The target was a YcfA-like protein. Its binding site centred on a helical stretch near the C-terminus, where arginines lay beside nonpolar residues, and extended onto neighbouring loops and a strand.

Target sequence: MLGLGNGLCSVRRHVGRIRRTWERVINGEADANLDFDDVITLLMALGFRQRVRGSHHALMRPKLDRPLTLQRAGNKAKPYQVRQVRAVILAYNLDLEV

The starting binder was an antibody Fv: VH: EVQLQESGPSLVKPSQTLSLTCSVTGDSSSSLYWSWIRKFPGNKLEYMGYIYSDGSTYYHPSLKSRISITRDTSKNQYYLQLNSVTTEDTATYYCASGPADVWGAGTTVTVSS VL: DIVLTQSPATLSVTPGDSVSLSCRASQSIVAALHWYQQKSHESPRLLIKYAKIRDSGIPSRFSGSGSGTDFTLSINSVETEDFGMYFCQQVYDELQTFGGGTKLEIK

A model of the two together, with the target as the first chain:
């Protein structure tokens, strides 16, 4: 019970933050006030790989017809970027690993 | 449940400024942004822009030089201002809240001499 | 701008018929498409969000399908209260746009 290792605590907190981001994106009630980096981290946890050129993040995944392109403009994801991510998750039935 | 009601003039002269108010009542705790949409004669819909809970705005590029969307959170009211109107701005104007996409009843504005 | 083209412009049917309304996007919007119903003198009513998810309280005779550029709203066994205008809306782009509408009318 006592003595969860620092590595285990770090992994559990990282997974918890990703899960909370996923819930906020899927819920649709939080189209604003999501950190851009959290959205990118969620996409990578969903199996995307990214290429970054300047402010442009191209997110690619097997079986996706074309890359999802997100342009960074500050620390927060813009509402439409959240809608794009939600649409991709729903269209391809993406889910986080257990 | 959130309820939205538009109010303002039904007749505006060309070159004047159109000012509309969206009054929000009921449970708006899930509302994060408020939009203005208009429907032209002939049933064409145009998304005009929105304001988020943090005050940031987005405007349709063709309207950007003459549109302003503002708010008074203490009154739970959201405002549309459209400058230098022409007869092409004659439409029914709706406010809507999201992400649940609840719309007001709409208010018809005629721009005519 | 992402252009949404709805067809047909008018669809005349008898209650009990099943119908399909088309919305085609000028570029891929993945599944970021909503369907609205608007009856005379009423505000638009959200039916389907993200191509296939019925909004709360929407009868199961309404269903949506499609992804990418081609989308369909299906009404299984049209009822008399279903007559009116139907609009698609894309919510993929920062500039959201609407289709021109399909009028569903009684034959």
């Amino acid at each position: 019970m006592l003595g969860l290792g620092n590595g285990l605590c770090s992994v559990r907190r990282h997974v918890g933050r990703i899960r909370r981001t996923w819930e906020r994106v899927i819920n649709g009630e939080a189209d604003a006030n999501l950190d851009f980096d959290d959205v990118i981290t969620l996409l990578m946890a969903l199996g995307f790989r990214q290429r970054v050129r300047g402010s442009h993040h191209a997110l690619m995944r097997p079986k996706l017809d074309r890359p999802l392109t997100l342009q960074r403009a500050g620390n927060k994801a813009k509402p439409y970027q959240v809608r794009q991510v939600r649409a991709v998750i729903l269209a391809y039935n993406l889910d986080l690993e257990v | 449940e959130v309820q939205l009601q538009e109010s303002g003039p039904s007749l505006v002269k060309p070159s004047q400024t159109l000012s509309l108010t969206c009054s929000v009542t009921g449970d708006s705790s899930s509302s994060l942004y408020w939009s203005w949409i208009r429907k032209f004669p002939g049933n064409k819909l145009e998304y005009m822009g929105y304001i988020y809970s943090d005050g940031s705005t987005y405007y349709h590029p063709s309207l950007k030089s003459r549109i302003s969307i503002t708010r008074d959170t203490s009154k739970n009211q959201y405002y549309l201002q459209l400058n230098s109107v022409t007869t092409e701005d004659t439409a029914t104007y709706y406010c809507a809240s999201g992400p649940a996409d609840v719309w007001g009843a709409g208010t018809t504005v005629t721009v005519s001499s | 701008d992402i252009v949404l083209t709805q067809s047909p412009a008018t669809l005349s049917v008898t209650p009990g018929d099943s119908v399909s309304l088309s919305c085609r996007a000028s570029q891929s919007i993945v599944a970021a498409l909503h369907w609205y119903q608007q009856k005379s003198h009423e505000s638009p009513r959200l039916l389907i969000k993200y191509a296939k998810i019925r909004d709360s309280g929407i009868p199961s005779r309404f269903s949506g399908s499609g992804s990418g550029t081609d989308f369909t709203l299906s009404i299984n066994s049209v009822e008399t209260e279903d007559f009116g205008m139907y609009f698609c809306q894309q919510v993929y782009d920062e500039l959201q746009t609407f289709g021109g509408g399909t009028k569903l009318e009684i034959k």

Every structure and binding effect described here was computed, and none was measured. Binder residues carry H: for the heavy chain or L: for the light chain, numbered sequentially along each. Target residues have no prefix.

Initially, the light chain lay along the helical stretch from Tyr80 to Ala91, while the heavy chain met Pro79 and the loop from Gly28 to Ala32. This design served as the running best until a mutant surpassed it.

The first mutant paired H:p.Pro99Tyr in CDR-H3 with L:p.Gln96Trp in CDR-L3. The proline had rested against Gly28, and the glutamine had grazed Arg83. The pair was predicted to be very harmful, and no reliable binding pose emerged. Two large rings may have crowded the interface, though neither was tested alone.

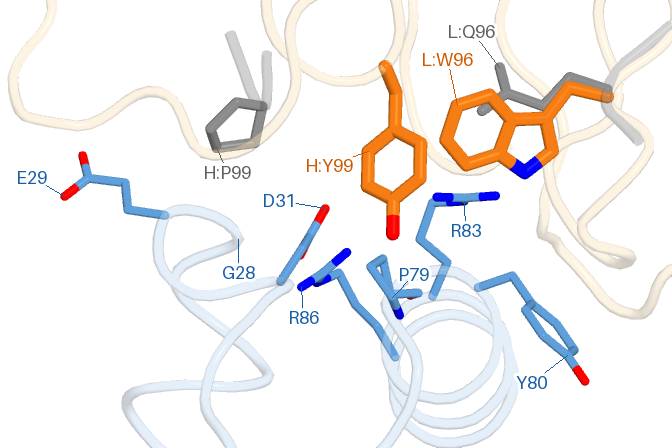
H:p.Pro99Tyr and L:p.Gln96Trp are overlaid on the earlier pose near Gly28 and Arg83, with old side chains gray, new ones orange and target residues blue. Throughout, dashed lines are the polar contacts of just the one model drawn; the text follows the consensus of the predictions, so the two can differ.

Next, H:p.Tyr33Trp in CDR-H1 accompanied L:p.Val30Glu in CDR-L1. The tyrosine had only brushed Asp31, whereas the valine had packed against Ala87 and Val88. Modelling marked the combination as strongly harmful, leaving its placement uncertain. Burying a carboxylate against nonpolar residues was a plausible cost, but the tryptophan could also have contributed.

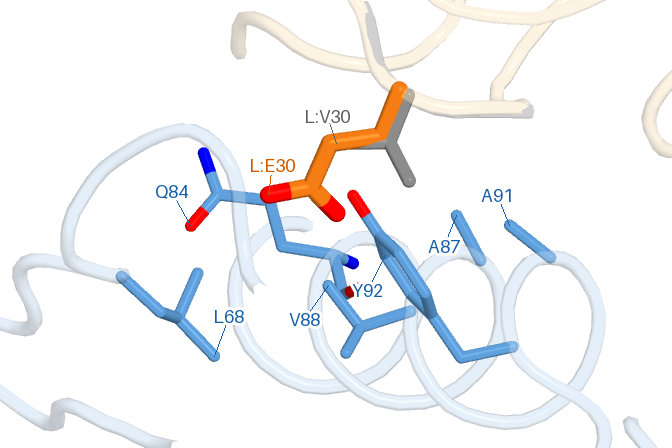
L:p.Val30Glu is overlaid on the earlier pose beside Ala87 and Val88.

H:p.Tyr52Trp enlarged a CDR-H2 ring that had touched Ala32 and Pro79. This was predicted to be very harmful. No dependable pose remained, perhaps because the indole needed more room than this spot offered.

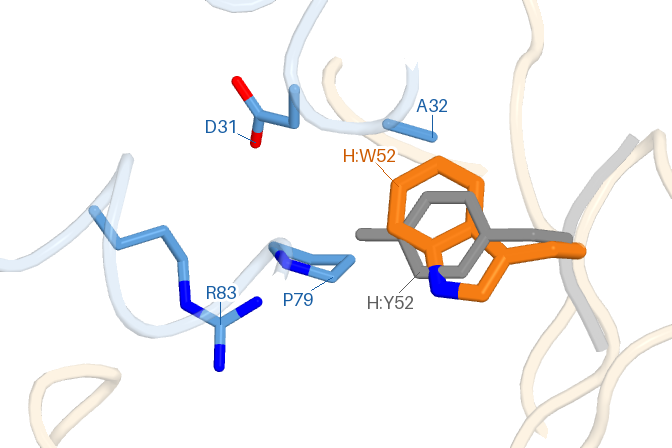
H:p.Tyr52Trp is shown with Asp31, Ala32 and Pro79.

In CDR-L3, L:p.Tyr92Arg replaced a residue that had leaned on Gln84 and hydrogen-bonded to it through the backbone. The predicted effect was severely harmful, with no trustworthy pose. Arginine probably made a poor substitute for an aromatic ring near the nonpolar Leu68, Ala87 and Val88.

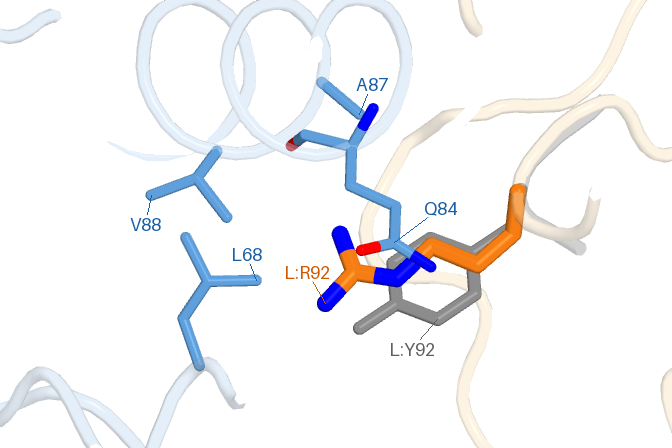
L:p.Tyr92Arg is overlaid on the earlier pose near Leu68, Gln84, Ala87 and Val88.

One position along, L:p.Asp93Arg reversed the charge of a residue with a backbone hydrogen bond to Arg83. It too was predicted to be very harmful. The bond survived, so the contacts did not explain the result, although repulsion from this arginine-rich surface was a possibility.

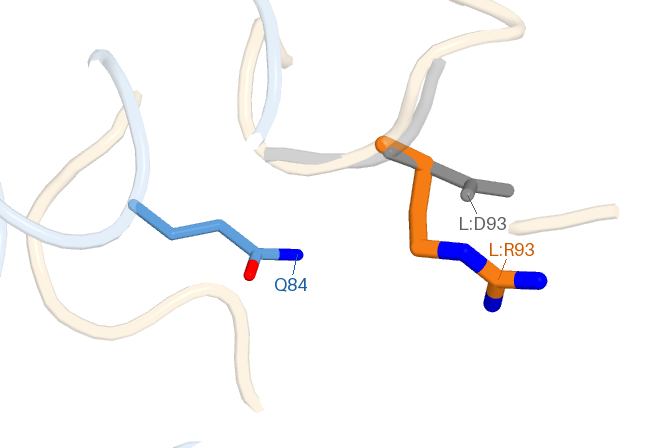
L:p.Asp93Arg is shown beside Gln84.

Another mutant combined H:p.Tyr50Ile in CDR-H2 with L:p.Tyr92Arg. The heavy-chain tyrosine had skimmed Pro79, and the light-chain one had held Gln84. Together they were predicted to be highly harmful and gave no settled pose. The arginine had been damaging alone, so the isoleucine's effect remained unknown.

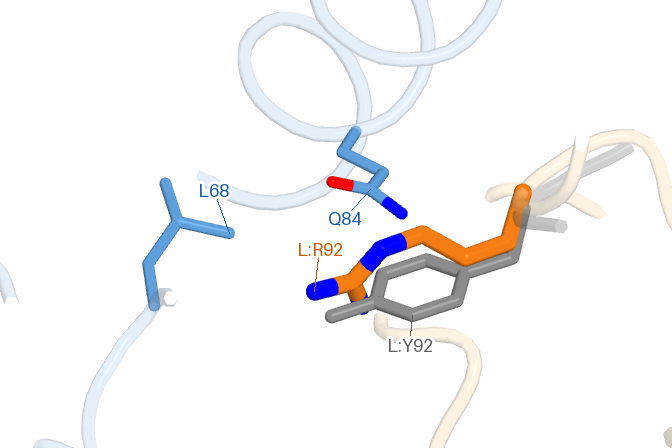
L:p.Tyr92Arg is overlaid on the earlier pose near Leu68 and Gln84.

L:p.Ala31Ser added a hydroxyl to a CDR-L1 side chain that had sat against Ala91. That addition was predicted to be very harmful, and the binder could not be placed reliably. The hydroxyl may have lacked a hydrogen-bond partner among Ala87, Leu90 and Ala91.

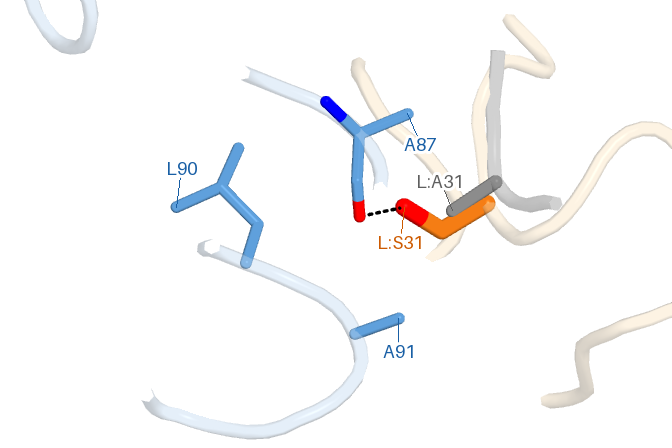
L:p.Ala31Ser is shown with Ala87, Leu90 and Ala91.

H:p.Tyr33Lys put a flexible, positive side chain where the ring had lightly touched Asp31. The computed outcome was strongly harmful, without a convincing pose. Any attraction to Asp31 may have been outweighed by the loss of the ring or the nearness of Arg83.

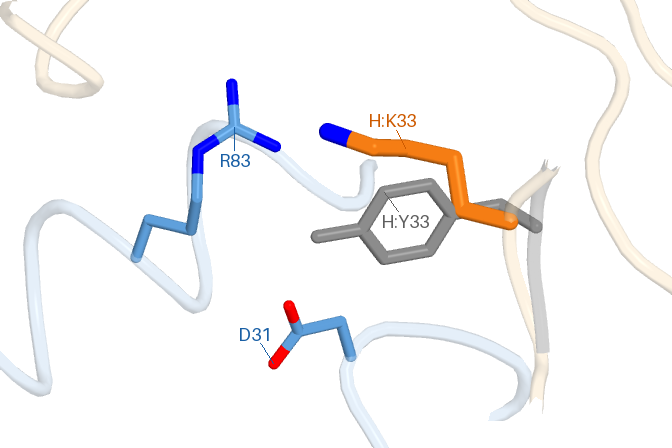
H:p.Tyr33Lys is overlaid on the earlier pose near Asp31 and Arg83.

H:p.Tyr52Thr was then tried with L:p.Val91Leu in CDR-L3. The tyrosine had met Ala32 and Pro79, while the valine had packed against Arg83 and made a backbone hydrogen bond to it. This mutant was predicted to be very harmful. With two substitutions and no reliable pose, the cost could not be assigned to either.

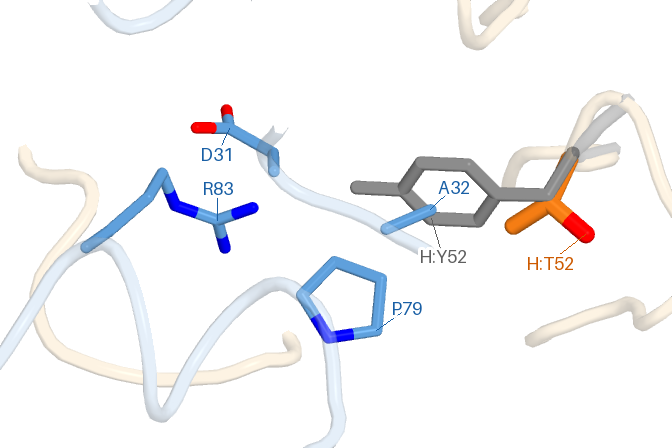
H:p.Tyr52Thr is overlaid on the earlier pose beside Ala32 and Pro79.

L:p.Val30Ser exchanged the valine lying on Ala87 and Val88 for a small polar residue. Predicted to be very harmful, it shifted the binder into a different pose, where the serine hydrogen-bonded to Asp37 and Arg72. As with glutamate here, losing nonpolar contact may have loosened the original arrangement.

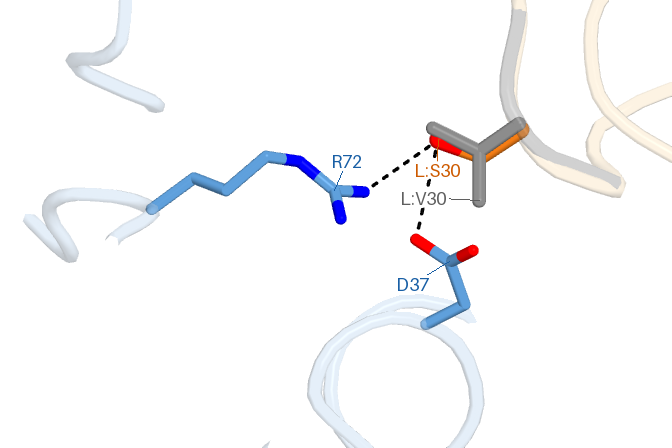
L:p.Val30Ser is shown near Asp37 and Arg72, with the old binder overlaid on the new pose.

H:p.Pro99Val and L:p.Tyr92Arg together altered residues that had contacted Gly28 and Gln84, respectively. Their predicted effect was severely harmful, and the pose was unresolved. The arginine could have accounted for this by itself, so little was learned about the valine.

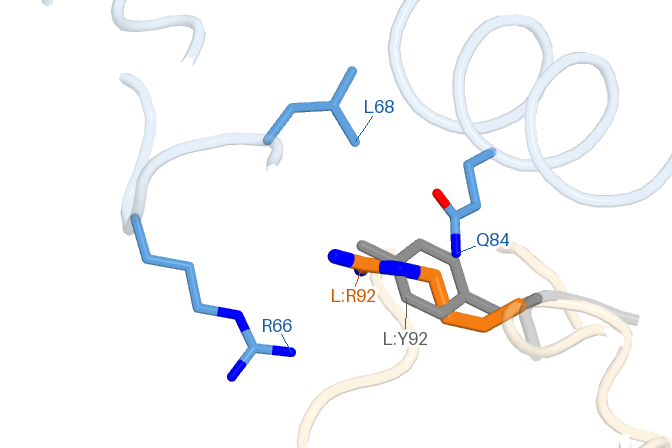
L:p.Tyr92Arg is overlaid on the earlier pose near Arg66, Leu68 and Gln84.

L:p.Val91Tyr introduced a ring where valine had engaged Arg83 through packing and a backbone bond. The substitution was predicted to be very harmful and yielded no credible pose. Taken with the leucine-containing mutant, it suggested limited room beside Arg83.

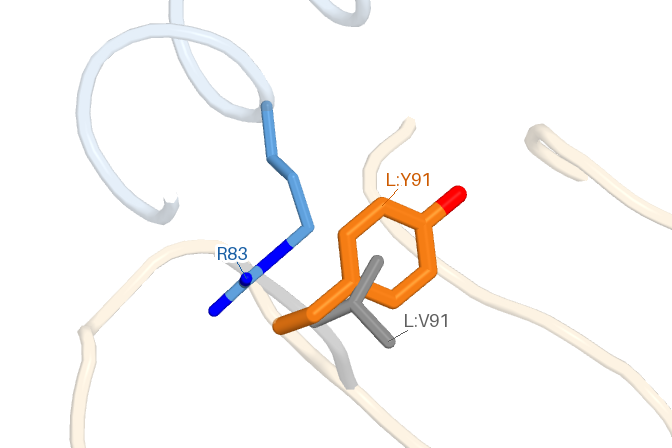
L:p.Val91Tyr is overlaid on the earlier pose beside Arg83.

Within CDR-H1, H:p.Ser30Arg came with H:p.Leu32Ala. The serine had made no lasting target contact, and the leucine had rested on Glu29 and Ala30. This pair was predicted to be helpful and became the running best. H:Arg30 formed a salt bridge with Glu29, and H:Ala32 still touched that glutamate, although L:Val91 lost its packing against Arg83. Charge pairing with the acidic loop probably helped, and the smaller alanine may have eased the fit, but their contributions were not separated.

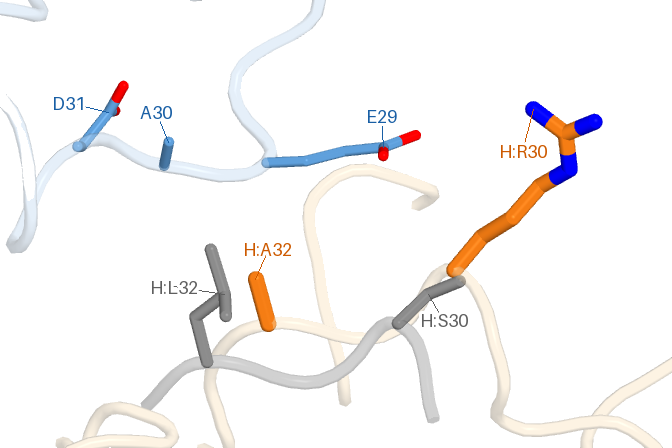
H:p.Ser30Arg and H:p.Leu32Ala are shown with Glu29, Ala30 and Asp31.

On that background, H:p.Asp54Ile in CDR-H2 and L:p.Glu94Leu in CDR-L3 made two acidic positions nonpolar. The aspartate had grazed Ala32, and the glutamate had lain against Tyr80. The mutant was predicted to be strongly harmful and was dropped. In a changed pose, H:Ile54 met Trp22 while L:Leu94 met Gly28 and Arg86. One or both acids may have helped orient the binder on a basic surface.

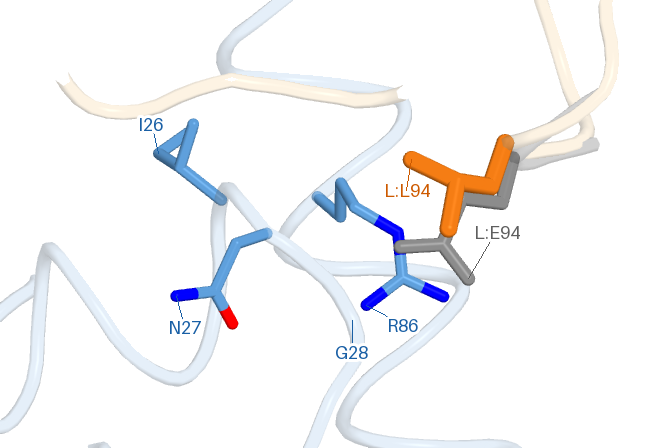
L:p.Glu94Leu is shown near Gly28 and Arg86, with the old binder overlaid on the new pose.

L:p.Tyr92Trp broadened the aromatic residue that had packed against and backbone-bonded to Gln84. Predicted to be helpful, it joined the running best. Tryptophan kept both interactions and also reached Arg66, Ala87 and Val88. Its wide, uncharged face apparently covered a largely nonpolar patch that had not suited arginine.

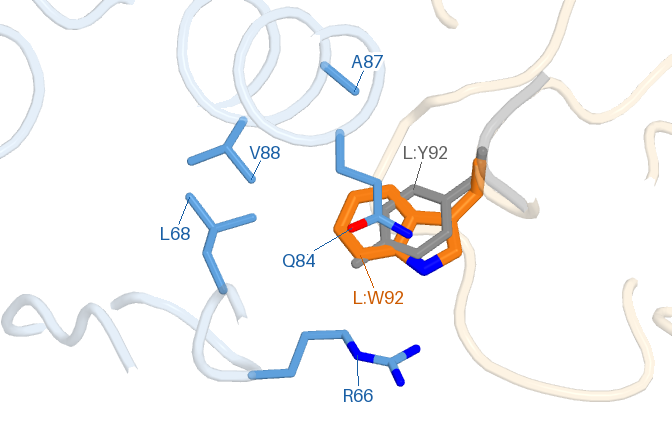
L:p.Tyr92Trp is shown with Arg66, Gln84, Ala87 and Val88.

H:p.Tyr52Thr was then made alone in the running best, where the tyrosine touched Asp31, Ala32 and Pro79. It was predicted to be helpful and was kept. Threonine contacted only Ala32, but H:Tyr33 gained packing against Pro79 and a hydrogen bond to Arg83. H:Ala32 moved from Glu29 to Asp31, and H:Pro99 left Gly28 and Glu29. Removing bulk probably let the heavy chain resettle, consistent with the poor result for tryptophan here. This cast suspicion on L:p.Val91Leu in the earlier pairing, although the background had also changed.

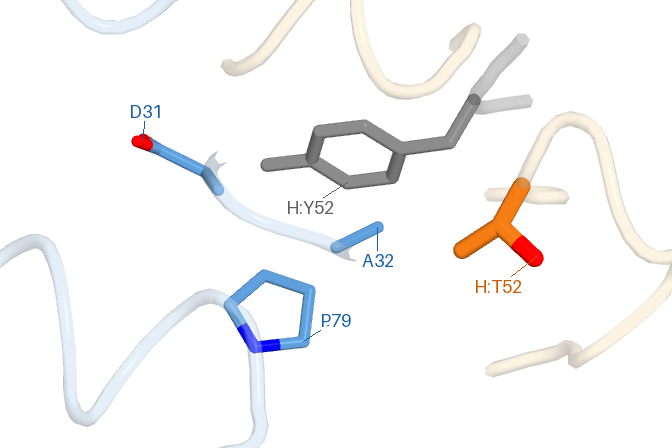
H:p.Tyr52Thr is shown with Asp31, Ala32 and Pro79.

The best design overall carried H:p.Ser30Arg, H:p.Leu32Ala, H:p.Tyr52Thr and L:p.Tyr92Trp. It was predicted to be far better than the start, with a confidently modelled interface.

Final sequence: VH: EVQLQESGPSLVKPSQTLSLTCSVTGDSSRSAYWSWIRKFPGNKLEYMGYITSDGSTYYHPSLKSRISITRDTSKNQYYLQLNSVTTEDTATYYCASGPADVWGAGTTVTVSS VL: DIVLTQSPATLSVTPGDSVSLSCRASQSIVAALHWYQQKSHESPRLLIKYAKIRDSGIPSRFSGSGSGTDFTLSINSVETEDFGMYFCQQVWDELQTFGGGTKLEIK

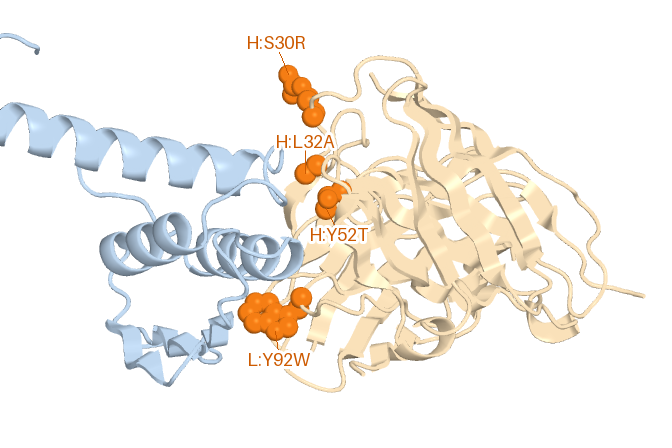
The whole final complex shows the target in pale blue, the binder in pale orange and side chains that differ from the start as orange spheres.

On the light chain, the predictions favoured nonpolar cover for the helix and its surroundings. A broad aromatic, L:Trp92, spanned Arg66, Leu68, Gln84, Ala87 and Val88, while compact L:Val30 and L:Ala31 met Val88 and Ala91. Backbone hydrogen bonds from L:Val91, L:Trp92 and L:Asp93 held Arg83 and Gln84. L:Tyr50 bonded to Arg86 and, with L:Ile53, covered Leu90, though neither was varied.

On the heavy chain, they favoured a positive H:Arg30 opposite Glu29 together with a small H:Ala32, a small H:Thr52 against Ala32, and a retained H:Tyr33 reaching Pro79 and Arg83.

They disfavoured polar replacements for L:Val30 or L:Ala31, extra bulk at L:Val91, tryptophan in place of H:Thr52, and positive charge in place of H:Tyr33, L:Trp92 or L:Asp93. Making both H:Asp54 and L:Glu94 nonpolar was also predicted to be costly.